Biochemist: The target is Coenzyme PQQ synthesis protein D (PqqD) from Eubacteriales, and its sequence, which may be one domain of the protein, is: MQEIINLNTTVGKIYDIDVTDLNGEKVMMNLESGQYFVLNDVGSRIWELIEAPITVNEVINKLLDEYDVDYKSCEEAVIAFLTRMNYAELIKIS
The binder is a nanobody, numbered sequentially along its chain, and it starts as: QVQLQESGGGLVQAGGSLRLSCAASGTLSRINIMGWYRQAPGKERELVASITSGGSIKYADSVKGRFTISRDNAKNTVYLQMNSLKPEDTAVYYCAVIDYPDDTGLLAQLYWGQGTQVTVSS

Computed backbone of the complex, before any changes:
């Protein structure tokens, strides 16, 4: 399957997502679908980073500054995460 | 989608035991967590116990040594054996499943059961 998200893609939050904390993790509900999702610590950080529109490349660079991870692992994880967030209608891309 | 069917709650005397069961229908990914949360009146929902598909277990401090979580992966069913029950264990107990459709672990889908009442009388 070809992915539509690449390093130059801009991502941002959708405002119709309800977010709460449950035992230190973020729980998200898409109000239209009624589906619940859980973000781990790193996923929660990415969610914070996309508060304002930001490119995938910028997200990766910020995470590399904050976490002890190699570039390829970070890139693969971020793209996979944002692709799934987009499929679940939790973010918007441009 | 995953649906959860809980059973096993009820009224029991302090010091007694109950066993909760929760069967998940549908298909779970290879990586998932099944577990139990509880919510007493006027309190936030809290984790009681969880068990990963790989067998790693967590317990809330308040239940360690008294509660035992287990799962049957073939039946997609999680169990909570609750021994030495105390009145403070009184709550609605919710089955929860966290399903990880990819191996990054950054985003998971969360399913809740309808809840089953556990009441421990003194």
């Amino acid at each position: 399957m070809q992915e539509i998200i690449n390093l130059n893609t801009t991502v941002g939050k959708i405002y119709d997502i309800d977010v709460t904390d449950l035992n230190g993790e973020k729980v998200m509900m898409n109000l239209e679908s009624g589906q619940y999702f859980v973000l781990n610590d790193v996923g929660s950080r990415i969610w914070e980073l996309i508060e304002a529109p930001i490119t995938v490349n910028e997200v990766i660079n910020k995470l590399l500054d904050e976490y002890d991870v190699d570039y390829k692992s970070c890139e693969e994880a971020v793209i996979a995460f944002l692709t799934r967030m987009n499929y679940a209608e939790l973010i918007k891309i441009s | 989608q995953v649906q959860l069917q809980e059973s096993g709650g009820g009224l029991v005397q302090a010091g007694g035991s109950l066993r909760l069961s929760c069967a998940a229908s549908g298909t779970l990914s290879r990586i998932n967590i099944m577990g139990w949360y509880r919510q007493a009146p006027g309190k936030e929902r809290e984790l009681v116990a969880s068990i990963t598909s790989g067998g790693s277990i967590k317990y809330a401090d308040s239940v360690k040594g008294r509660f035992t979580i287990s799962r049957d992966n073939a039946k997609n069913t999680v169990y909570l054996q609750m021994n030495s029950l105390k009145p403070e264990d009184t709550a609605v107990y919710y089955c929860a499943v966290i399903d990880y459709p990819d191996d990054t672990g950054l985003l998971a889908q969360l399913y809740w059961g309808q809840g089953t009442q556990v009441t421990v009388s003194s």
The structures are computed, and every verdict on binding rests on a predicted score for the interface, not on a measurement. The first substitution is L106M, in CDR3 of the binder. How does it fare?

Structural biologist: Predicted affinity increases by a large margin, so M106 is carried forward. In the starting design, L106 pairs backbone to backbone with the target's N40 and lies against N40, V42 and F81. M106 keeps all of that and also reaches the target's A77. Methionine is longer and more flexible than leucine, which probably lets it cover a little more of this mostly greasy pocket.

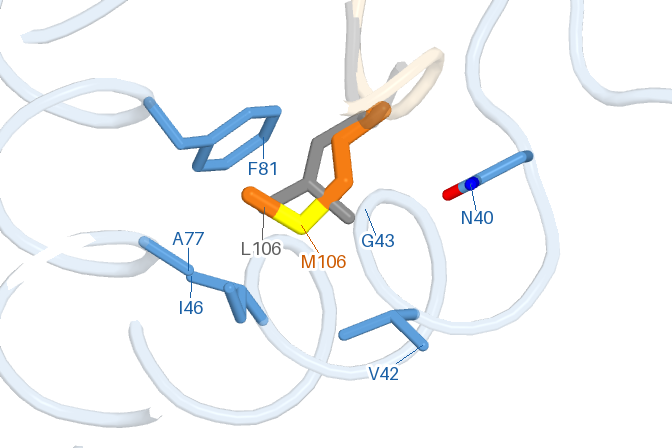
Close-up of L106M, with the old side chain in gray, the new one in orange and target residues N40, V42, G43, I46, A77 and F81 in blue. These views use one predicted model apiece and draw its polar contacts as dashes; the description keeps to bonds found in a majority of the models.

Biochemist: With M106 in the reference, take D103K, also in CDR3. It swaps a negative charge for a positive one.

Structural biologist: The modelled interface stays about as good as before, and the reference is unchanged. Neither D103 nor K103 holds a steady contact with the target. The side chain presumably points away from PqqD, where even a reversed charge has little to act on.

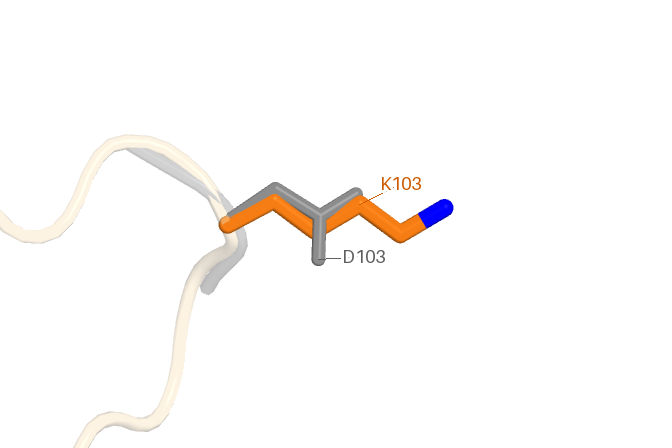
Close-up of D103K, with no target residue close enough to be drawn.

Biochemist: Next is L110G, near the end of CDR3, which removes the side chain altogether.

Structural biologist: The modelled interface deteriorates severely, and L110 stays. In the reference, L110 sits against the target's V27, Y36 and V38, and its backbone pairs with that of Y36. G110 can't be placed with confidence, so its contacts can't be read. The likely cost is the lost hydrophobic side chain, which glycine has no means of replacing.

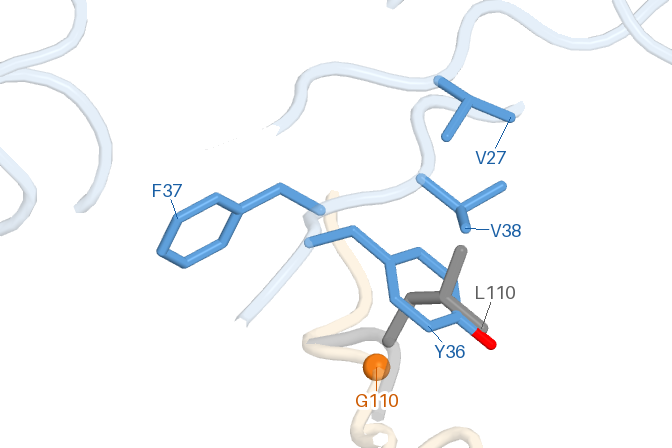
Close-up of L110G, with target residues V27, Y36, F37 and V38.

Biochemist: What about L107V, a slightly smaller hydrophobic residue in the middle of CDR3?

Structural biologist: Predicted affinity falls, so L107 remains. Leucine rests on F37, F81, R84 and M85 of the target, and its backbone hydrogen-bonds to R84. V107 keeps those side-chain neighbours and adds L39, but the backbone bond goes, as does the salt bridge between the binder's D102 and the target's R84. Valine's shorter side chain may fill the site less well, though the lost polar contacts could matter as much.

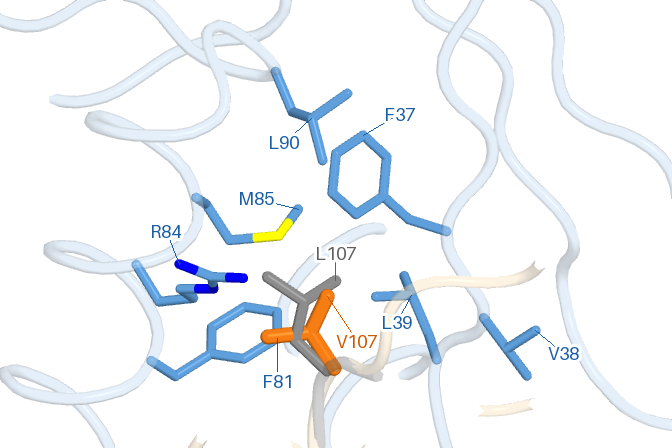
Close-up of L107V, with target residues F37, V38, L39, F81, R84, M85 and L90.

Biochemist: Back at position 110, L110V keeps a hydrophobic side chain but shortens it.

Structural biologist: That is also a steep drop in predicted affinity, and the reference stands. L110 has the same three neighbours and the same backbone pairing as before, while V110 has no reliably modelled position. Being hydrophobic is apparently not enough here; valine is probably too short to fill the leucine's space.

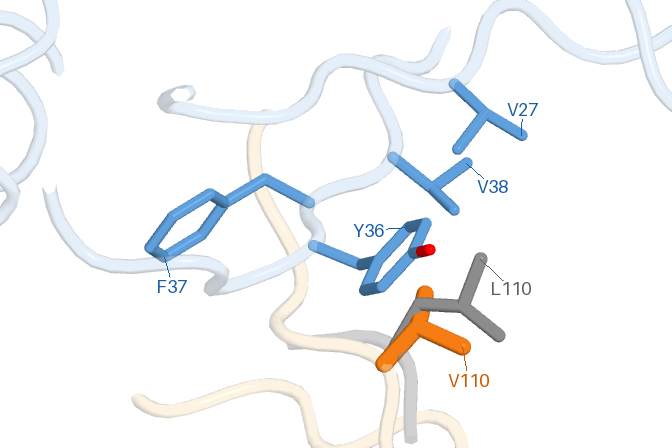
Close-up of L110V, with target residues V27, Y36, F37 and V38.

Biochemist: Now two substitutions arrive together: T52S in CDR2 and Q109P in CDR3.

Structural biologist: Predicted affinity rises, and both are carried forward. Position 52 has no steady target contact before or after. At 109, glutamine and proline both lie against the target's F37. Elsewhere, T104 of the binder gains a backbone hydrogen bond to the target's N40, while P101 loses its contact with R84. Nonpolar proline may suit aromatic F37 better than polar glutamine does, but the pair was not separated, so neither change can claim the gain.

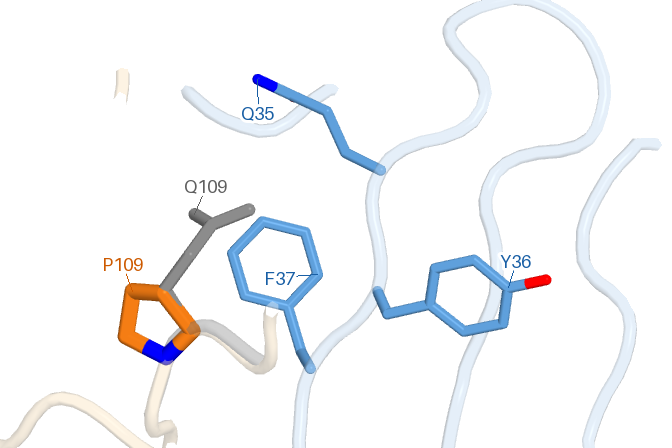
Close-up of Q109P, with target residues Q35, Y36 and F37.

Biochemist: On that new reference, consider another CDR3 pair, A108G with L110I.

Structural biologist: The modelled interface becomes far worse, and neither is kept. A108 pairs backbone to backbone with the target's V38, and L110 does so with Y36 while covering V27, Y36, F37 and V38. With both changed, neither residue can be placed confidently. Glycine's extra flexibility could loosen the strand-like pairing, and isoleucine's different shape could fit poorly, but this design can't tell the two apart.

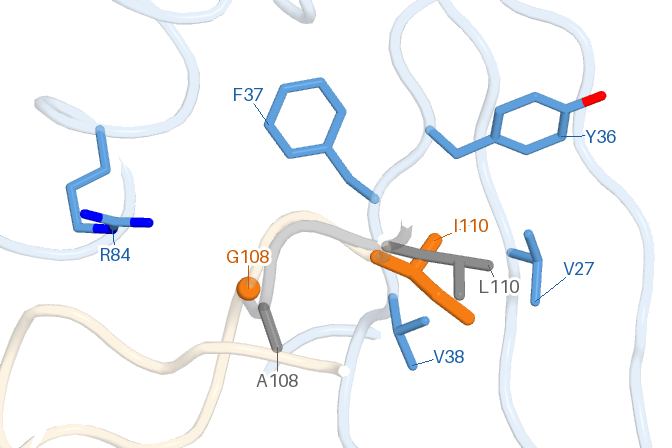
Close-up of L110I and A108G, with target residues V27, Y36, F37, V38 and R84.

Biochemist: Position 107 has been tried with a smaller residue. L107F makes it larger and aromatic.

Structural biologist: Predicted affinity decreases sharply, and L107 is retained. Leucine touches F37, F81, R84, M85 and L90 of the target and has its backbone bond to R84. F107 touches all five plus L39 and A88, yet its backbone bond disappears, along with the one from T104 to N40. The bulky ring probably crowds the site and shifts the loop, so more contacts don't mean a better predicted fit.

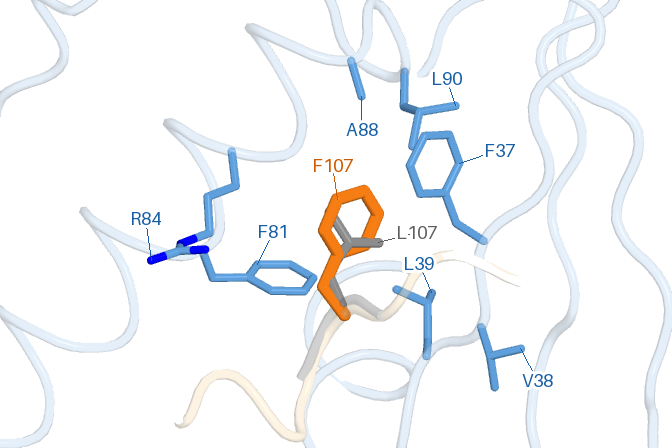
Close-up of L107F, with target residues F37, V38, L39, F81, R84, A88 and L90.

Biochemist: D103K comes up again, this time alongside S52, M106 and P109.

Structural biologist: Predicted affinity again holds about level, so D103 stays. There is still no steady contact with the target from either side chain. The changed background makes no difference to the reading: this position appears to tolerate either charge.

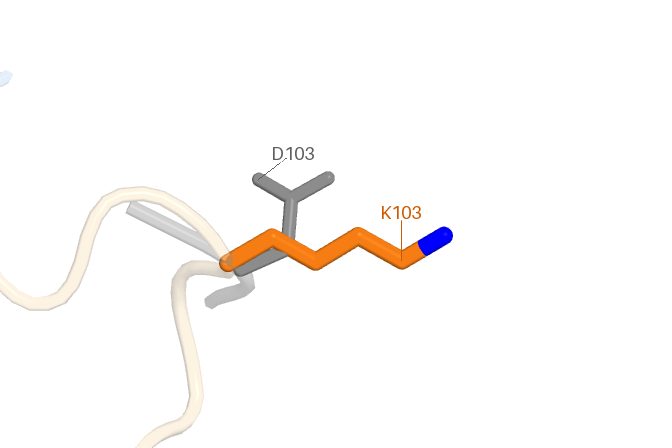
Close-up of D103K in the updated reference, with no target residue close enough to be drawn.

Biochemist: Another CDR3 pair follows: G105H and L110F.

Structural biologist: The modelled interface deteriorates badly, and both are dropped. H105 keeps glycine's backbone hydrogen bond to the target's N40, and F110 keeps every listed contact of L110. The losses lie elsewhere in the binder: L47 leaves N23, and the backbone bonds from T104 to N40 and from L107 to R84 vanish. Two bulky rings may push the loop out of place, but which one does more harm is unresolved.

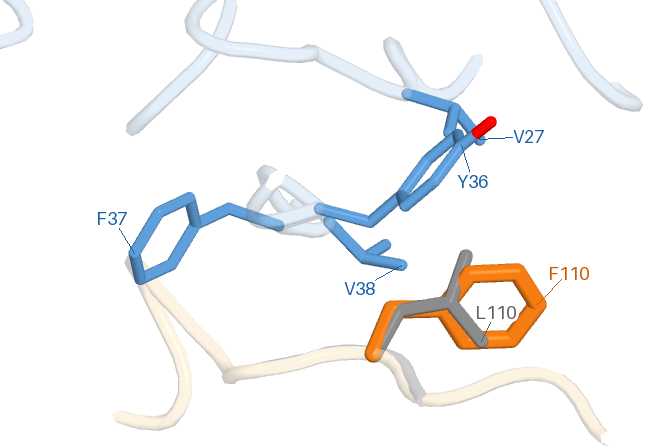
Close-up of L110F, with target residues V27, Y36, F37 and V38.

Biochemist: L107T is next. Threonine is close to valine in size but carries a hydroxyl group.

Structural biologist: Predicted affinity drops a long way, and the reference keeps L107. The leucine's contacts with F37, F81, R84, M85 and L90 have no dependable counterpart, because T107 isn't confidently placed. A shorter, more polar side chain is probably a poor match for such hydrophobic surroundings.

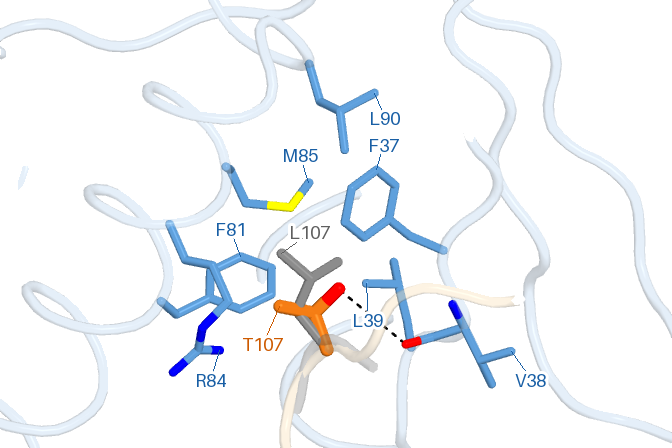
Close-up of L107T, with target residues F37, V38, L39, F81, R84, M85 and L90.

Biochemist: Away from CDR3, I31D puts a negative charge in place of a hydrophobic residue in CDR1.

Structural biologist: Predicted affinity improves, and D31 joins the reference. Yet neither I31 nor D31 has a steady contact with the target, and no other contact is seen to change. The contacts don't explain this gain.

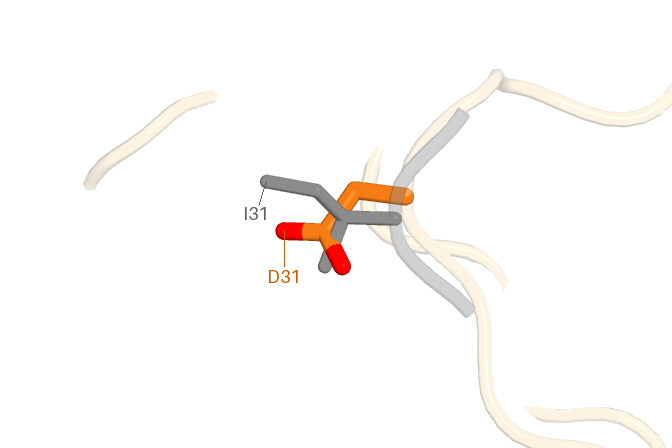
Close-up of I31D, with no target residue close enough to be drawn.

Biochemist: With D31 in place, L107V gets a second look.

Structural biologist: Predicted affinity falls once more, and L107 stays. V107 adds L39 but loses L90 and the backbone bond to R84. T104 also loses its bond to N40, though M106 reaches A77 and L110 reaches F37. This time the D102 salt bridge survives, so its loss isn't needed for valine to do worse. Incomplete filling of the site remains a reasonable inference.

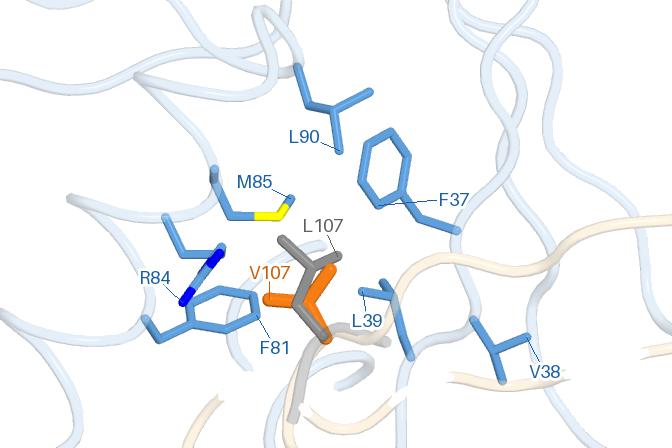
Close-up of L107V in the updated reference, with target residues F37, V38, L39, F81, R84, M85 and L90.

Biochemist: L110V also returns on this background.

Structural biologist: The modelled interface is much poorer again, and L110 is kept. Here V110 can be placed: it retains the backbone pairing with Y36 and touches Y36, F37 and V38, but no longer V27. That fits the idea that valine is too short, since the contact with V27 is what goes missing.

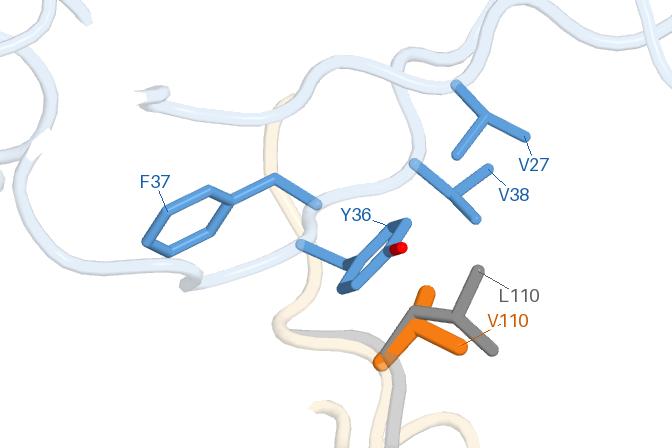
Close-up of L110V in the updated reference, with target residues V27, Y36, F37 and V38.

Biochemist: L110M instead offers a long, flexible hydrophobic side chain.

Structural biologist: Predicted affinity is essentially unchanged, so the reference keeps leucine. M110 reproduces the contacts with V27, Y36 and V38 and the backbone pairing with Y36. Methionine probably has enough length and flexibility to stand in for leucine.

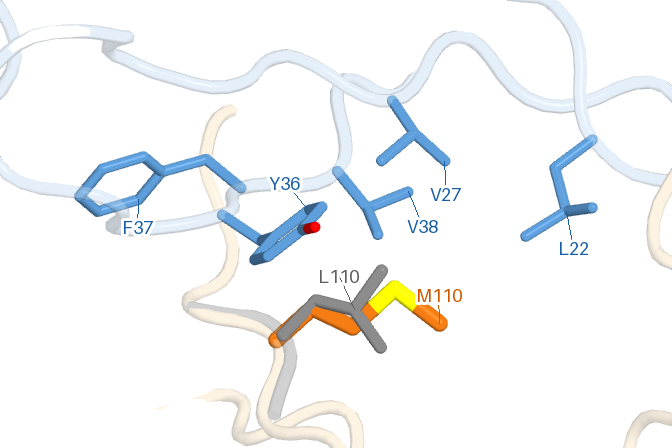
Close-up of L110M, with target residues L22, V27, Y36, F37 and V38.

Biochemist: G105S tests a small polar side chain at the CDR3 glycine.

Structural biologist: Predicted affinity declines, and G105 stays. Glycine's backbone hydrogen bond to N40 gives way to a marginal contact from S105. The backbone bonds from T104 to N40 and from L107 to R84 are lost too, despite new contacts from M106 to A77 and L110 to F37. Even a small side chain may disturb the loop here.

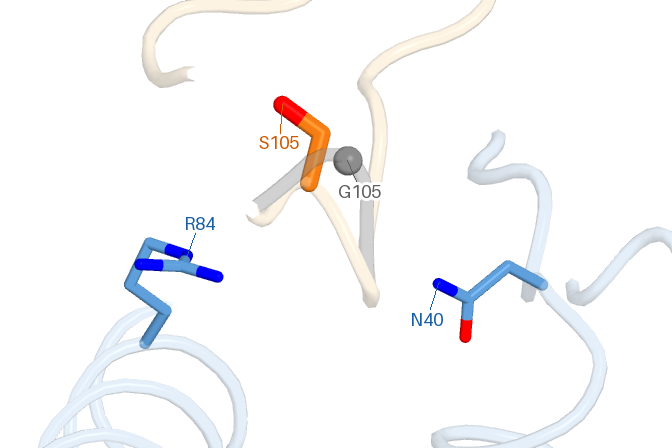
Close-up of G105S, with target residues N40 and R84.

Biochemist: And the CDR1 pair N32Y and M34S?

Structural biologist: The modelled interface is about equal to the reference, and neither substitution is adopted. None of the old or new residues has a steady target contact, which is consistent with the flat result.

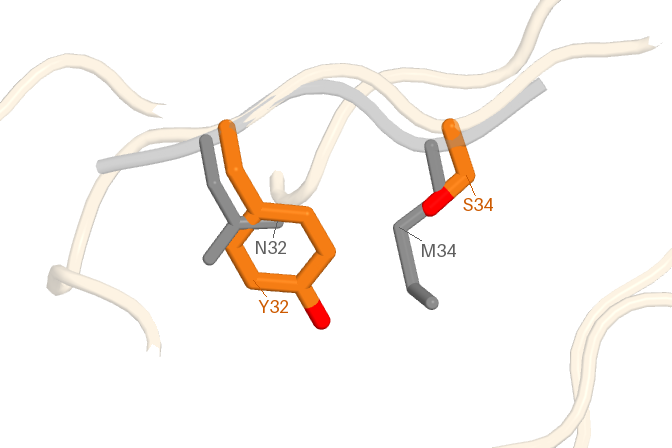
Close-up of N32Y and M34S, with no target residue close enough to be drawn.

Biochemist: Which design comes out best overall?

Structural biologist: The one carrying I31D, T52S, L106M and Q109P. Its predicted affinity is far above the starting design's, though confidence in the modelled interface is only moderate. Its sequence is: QVQLQESGGGLVQAGGSLRLSCAASGTLSRDNIMGWYRQAPGKERELVASISSGGSIKYADSVKGRFTISRDNAKNTVYLQMNSLKPEDTAVYYCAVIDYPDDTGMLAPLYWGQGTQVTVSS

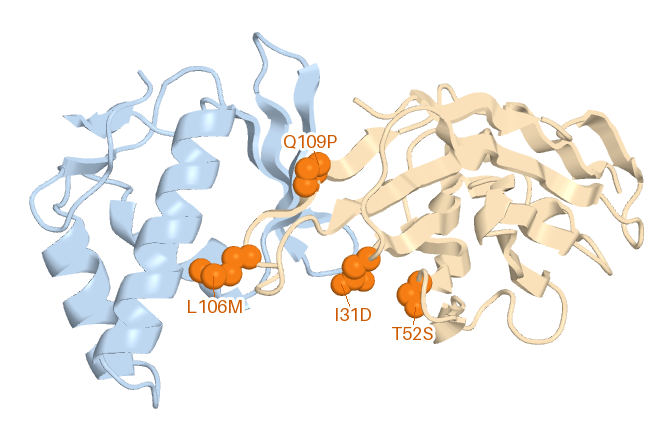
The whole final complex, with the target in pale blue, the binder in pale orange and the side chains that differ from the start as orange spheres.

Biochemist: So what does PqqD want from a binder at this site?

Structural biologist: The predictions favor a CDR3 that pairs with the target's backbone at Y36, V38 and N40 while filling the hydrophobic surface around them. Position 110 needs a long, flexible hydrophobic residue: leucine and methionine do equally well, while glycine and valine fail. Isoleucine and phenylalanine also did badly there, but only alongside other changes. Position 107 favors leucine over smaller valine, polar threonine or bulky phenylalanine. Position 106 favors methionine over leucine, and 105 is best left as glycine. Proline at 109 is promising, though its gain is shared with T52S.

D102 is worth keeping for its modelled salt bridge with the target's R84, although it was never substituted itself. Position 103 tolerates either charge, and the benefit of D31 remains unexplained. The main things to avoid are shortened or polar side chains in the hydrophobic contacts, and bulk that costs the loop its backbone bonds.